The surface this nanobody covers on the YceI-like lipid/polyisoprenoid-binding protein from Bacteroidota takes in a stretch of strand, an aromatic-rich loop and the end of a helix. All structures and outcomes here come from computational prediction, so real binding may differ.

Target sequence: MNKIIIISILLSCSVNSFAQQKEDINLLQADSTWGKEIIQIPFWFAPEINYNGHEDIRFAKGWADINSSGFWTYVFAWDINLKTKPTPNFFEDNLKLYFDGLMKVVNEDTLLTIPKTKASFIEKEQKKEMTTFTGTLEIYDAFTTKKMITLHVTIESVYCKKTKTFIPLLRFSPKDFKHKAWEMLNQVTLRDNICNNNLKDIK

Starting nanobody: QVQLQESGGGLVQAGGSLRLSCAASGNIRSFLGMGWYRQAPGKEREFVAGISKRGINYADSVKGRFTISRDNAKNTVYLQMNSLKPEDTAVYYCAAAKKGRLSLYWGQGTQVTVSS

Numbering runs sequentially along each chain, not by an antibody scheme, and substitutions are always in the nanobody. At the start, its L32, A97 and L104 gather around target W44, while framework Y37 hydrogen-bonds to that loop's backbone. CDR2 reaches the helix at target K104 and V105, and CDR3 runs along the strand at target E37. Each mutant is built on the best design so far, the incumbent, and compared with it.

G33A/K53R is predicted to be beneficial and becomes the incumbent. In CDR1, the new methyl group rests on target W44, which glycine only grazed. In CDR2, R53 lies against target V105 and hydrogen-bonds to its backbone, where lysine made only glancing contact. A hydrogen bond from framework E44 is lost. Either substitution could account for the gain.

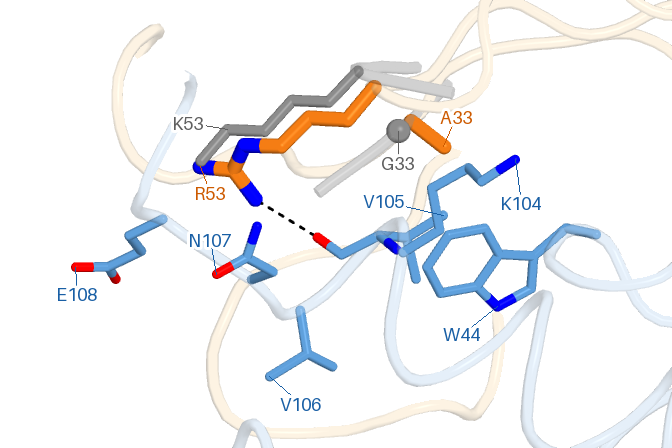
G33A/K53R near target W44 and V105, with old side chains in gray, new ones in orange and target residues in blue. Only one of the repeated predictions is pictured each time, with dashes for its possible hydrogen bonds; the text counts only contacts that most of the models share.

L102I, in CDR3, is predicted to be strongly deleterious. The isoleucine keeps leucine's contacts with target I39 and L102 and adds F45 and F143, but of the backbone hydrogen bonds to target E37 and W44, only the second survives. Branching so close to the main chain may disturb its fit against the strand.

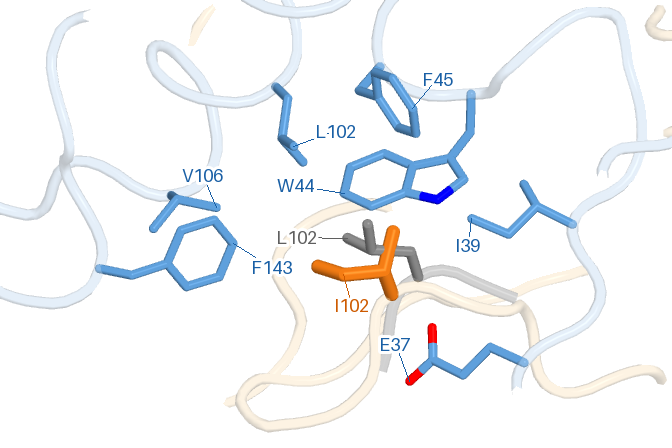
L102I among target E37, I39, W44, F45, L102 and F143.

G55V outperforms the incumbent in silico and replaces it. This CDR2 glycine had no lasting contact, whereas valine sits on target K104 and V105, plausibly covering exposed nonpolar surface on the helix. The nanobody also shifts, bringing its F47 onto target W44 and its R101 onto target E37. Its R53 and R54 give up hydrogen bonds, and R54 loses a salt bridge to target E48, so the better packing apparently outweighs several polar contacts.

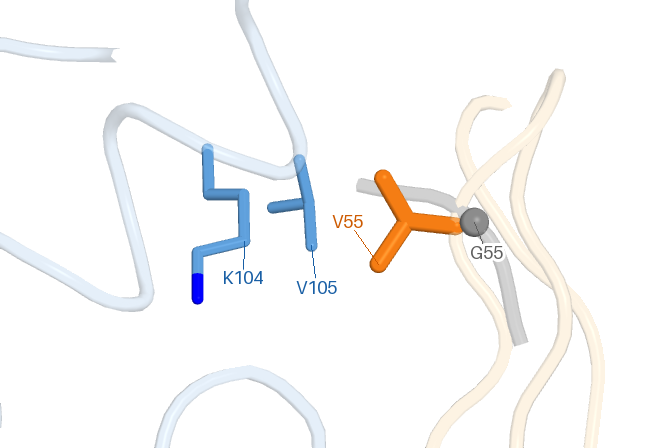
G55V beside target K104 and V105, with the old nanobody laid onto the new pose.

N57I/S103R is predicted to bind worse. Both original residues touched the target only lightly. Now I57 in CDR2 leans on target F45 and P47, and R103 in CDR3 lies against target E37 with a backbone hydrogen bond, while the nanobody's R101 loses its contact there. The arginines may compete for room, but the substitutions cannot be judged separately.

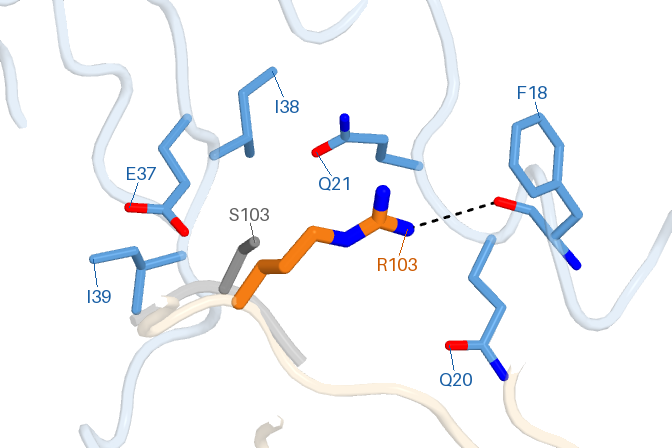
S103R beside target E37, I38 and I39.

N57A/S103P is predicted to bind far worse. The light contacts at both positions give way to a complex that cannot be placed reliably. Proline lacks an amide hydrogen and restricts the backbone, which could be awkward beside a target strand, though N57A may contribute too.

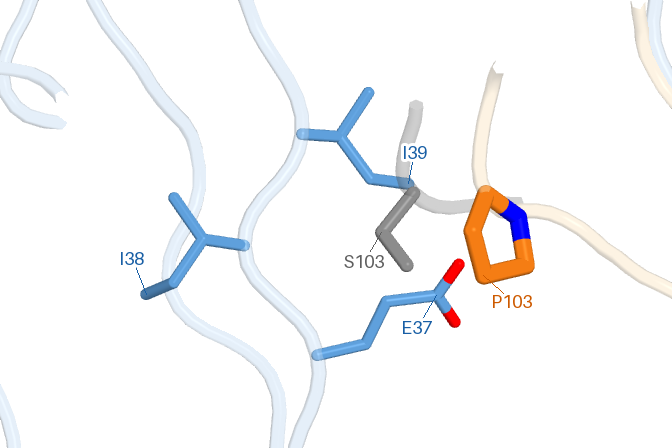
S103P with target E37, I38 and I39.

K99R is predicted to be neutral, and the incumbent stays. This CDR3 lysine formed a salt bridge with target E108 in the starting design but no longer has a stable partner. Arginine merely brushes E108, apparently too little to matter.

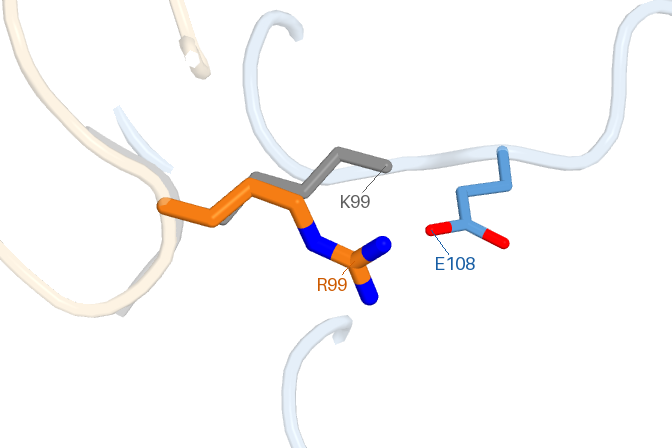
K99R near target E108.

L32K/R101G performs about as well as the incumbent in silico and is not kept. Lysine still lies on target W44, presumably through its aliphatic stem, but loses leucine's contact with V106. Glycine gives up arginine's packing and salt bridge with target E37. The pose shifts and nanobody L102 gains contact with target W44, which may offset these losses.

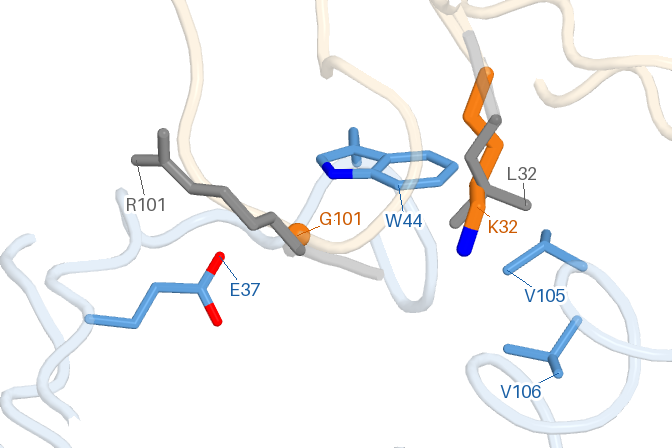
L32K/R101G with target E37, W44, V105 and V106.

V55L/S103Y underperforms badly in silico. Leucine only skims target V105, where valine was seated on both K104 and V105. Tyrosine makes closer contact with target E37 than serine did, including a backbone hydrogen bond, but nanobody R101 again loses its place there. Poorer helix packing, crowding at the strand or both could be responsible.

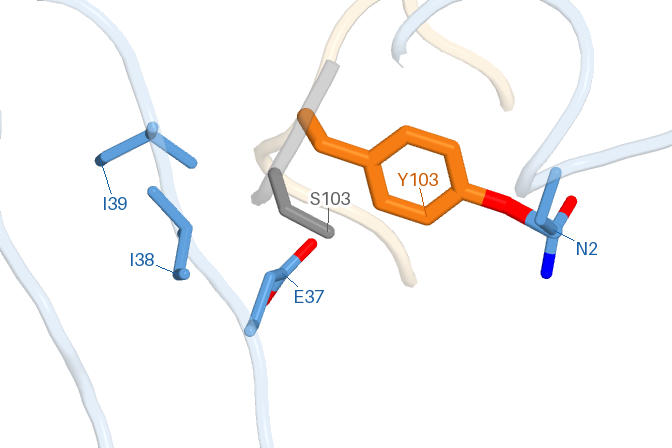
S103Y beside target E37, I38 and I39.

S103A is predicted to be neutral and is set aside. Alanine forms a backbone hydrogen bond to target E37, where serine sat loosely. The hydroxyl therefore seems dispensable in this background.

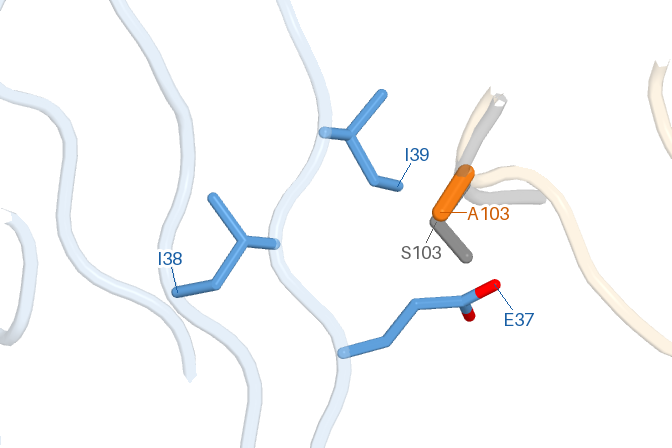
S103A beside target E37, I38 and I39.

A97S makes no real difference in silico, so alanine stays. Either small residue at this CDR3 position rests against target W44. Nanobody S103 picks up a hydrogen bond to target E37, without evident benefit.

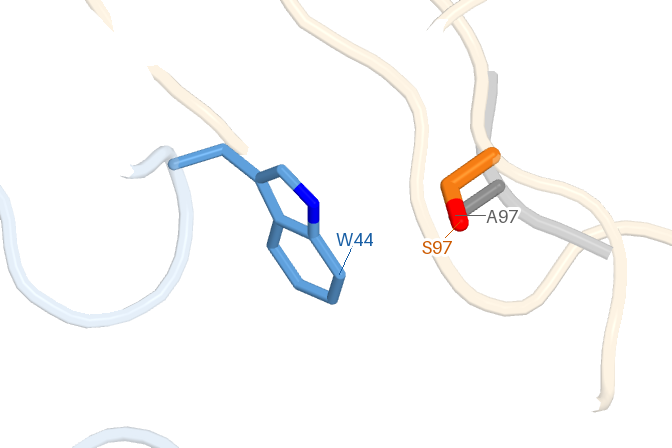
A97S against target W44.

For S103D/L104I, the prediction is much worse binding. Aspartate puts a negative charge next to target E37 where serine was uncharged, and the pose shifts. Isoleucine retains leucine's contact with target W44. Repulsion is the likelier explanation, although the change in shape at position 104 has not been tested alone.

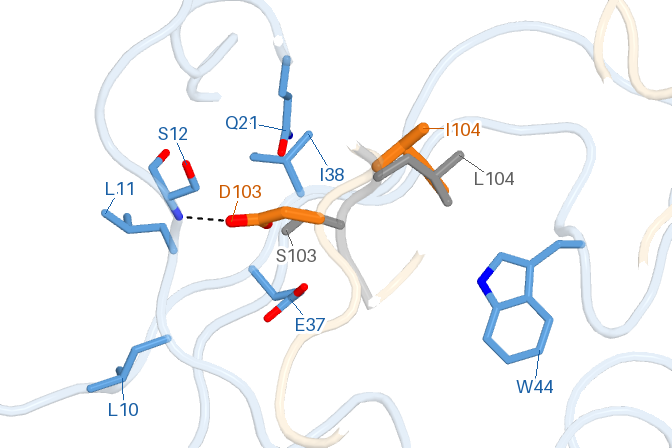
S103D/L104I near target E37, I38 and W44, with the old nanobody laid onto the new pose.

L32F/R54D is predicted to bind better and becomes the incumbent. Phenylalanine keeps the contact with target W44 and trades V106 for V105. Aspartate hardly reaches target T110, on which arginine rested. Nanobody R53 regains its hydrogen bond to the backbone of target V105, and S103 bonds to target E37. The ring may bridge loop and helix well, or the charge reversal may suit nearby target K104, but neither effect is isolated.

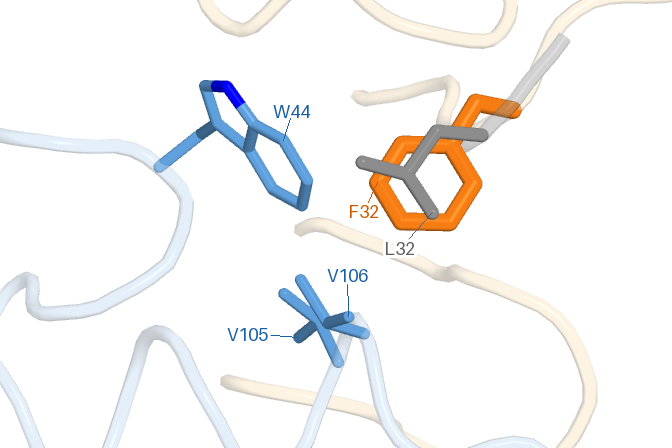
L32F with target W44, V105 and V106.

S52F/L102Y is predicted to be severely deleterious. Phenylalanine in CDR2 touches target V105 as serine did. Tyrosine preserves leucine's backbone hydrogen bonds and hydrophobic partners and also packs against target W44. However, nanobody V55 loses target V105, and S103 loses its side-chain hydrogen bond and packing with target E37. One or both rings may be pushing their neighbours out of place.

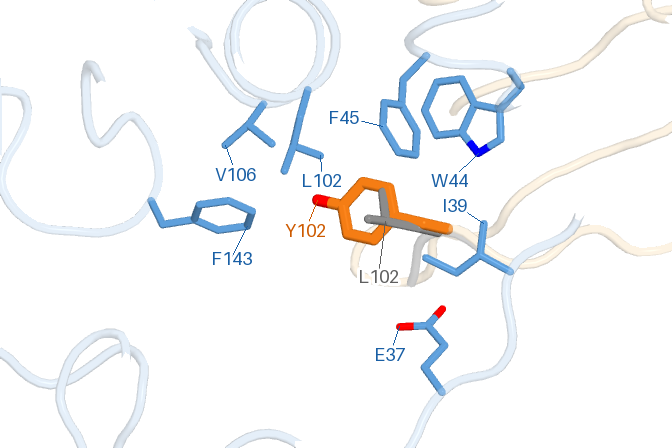
L102Y among target E37, I39, W44, F45, L102 and F143.

The reversion A33G underperforms in silico. Without the methyl group, position 33 scarcely meets target W44. Nanobody F32 also loses target V105, and N57 loses a hydrogen bond it now makes to the W44 backbone. This single substitution supports a real role for alanine, probably filling a small gap and steadying nearby contacts.

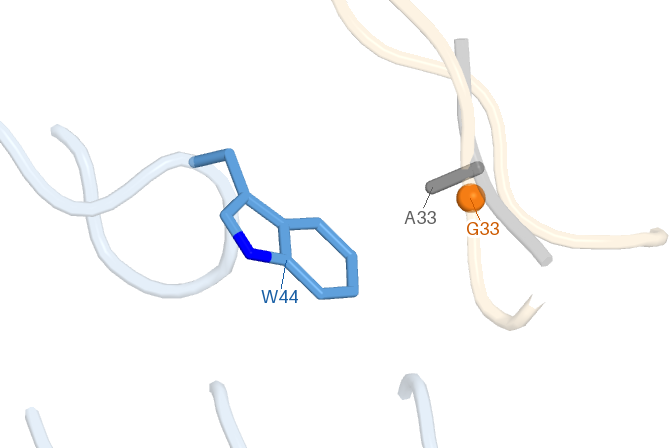
A33G beside target W44.

N57R is predicted to be neutral, leaving asparagine in place. Arginine exchanges the hydrogen bond to the backbone of target W44 for bonds to the backbones of target F45 and G101. It keeps contact with P47 and adds packing on F45. The cost of ordering a long, flexible side chain may cancel what it gains.

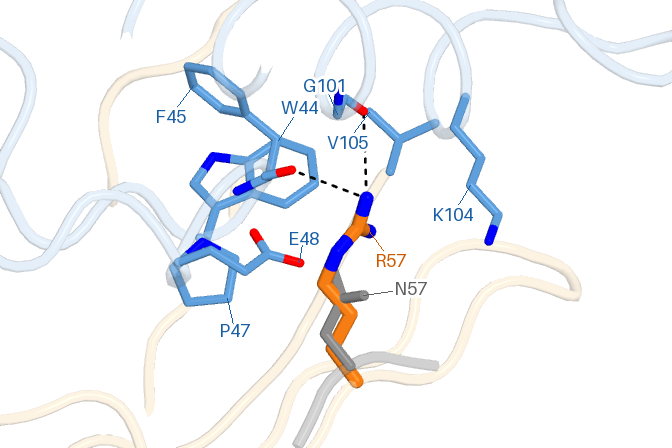
N57R near target W44, F45, P47 and G101.

F32L/S52A is predicted to bind about as well as the incumbent and is not adopted. Leucine holds target W44 but lets go of V105, while alanine touches V105 just as serine did. Unless the two effects cancel, neither the ring nor the hydroxyl is essential, which cautions against crediting the earlier gain to L32F alone.

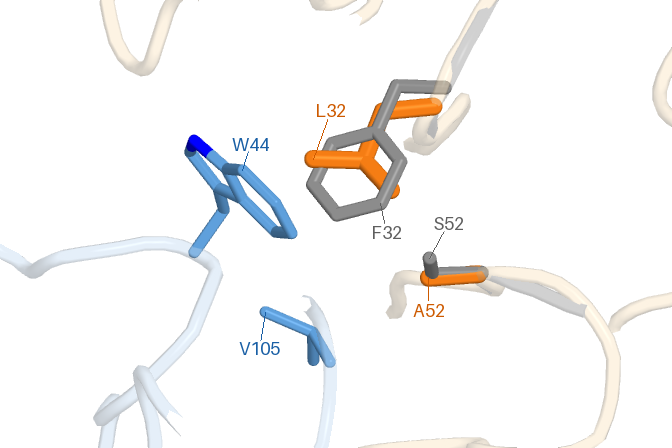
F32L/S52A with target W44 and V105, with the old nanobody laid onto the new pose.

The best design overall is L32F/G33A/K53R/R54D/G55V. It is predicted to bind far better than the starting nanobody, with a confidently modelled interface.

Final sequence: QVQLQESGGGLVQAGGSLRLSCAASGNIRSFFAMGWYRQAPGKEREFVAGISRDVINYADSVKGRFTISRDNAKNTVYLQMNSLKPEDTAVYYCAAAKKGRLSLYWGQGTQVTVSS

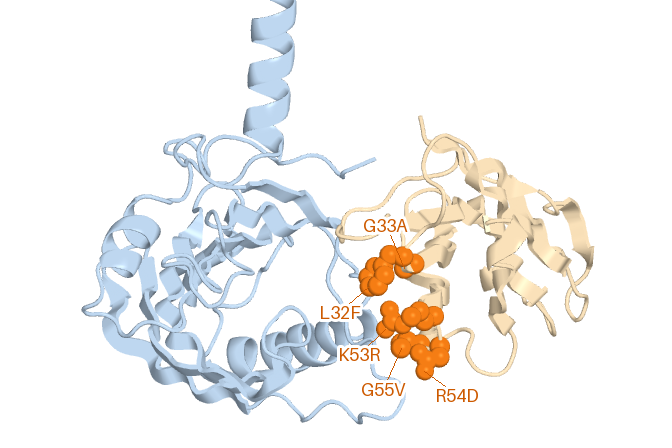
The whole final complex, with the target in pale blue, the nanobody in pale orange and side chains that differ from the start as orange spheres.

The predictions favor a close nonpolar fit around target W44, supplied by nanobody F32, A33, F47, A97 and L104, with Y37 and N57 hydrogen-bonding to the loop backbone. Alanine is preferred to glycine at position 33, while positions 32, 57 and 97 allow some variation. Against the helix at target K104 and V105, they favor valine at 55, alongside a small residue at 52 and an arginine at 53 that reaches the target backbone.

Along the strand, the preference is for leucine at nanobody position 102, bonded to target E37 and W44 through its backbone and nestled against target I39, F45 and L102, followed by serine or alanine at 103. Even isoleucine at 102 is best avoided. Bulky residues at 52, 102 or 103, and proline or aspartate at 103, also look risky, though each was seen only in a double mutant. Throughout, well-fitted side chains appear to matter more than salt bridges or additional contacts.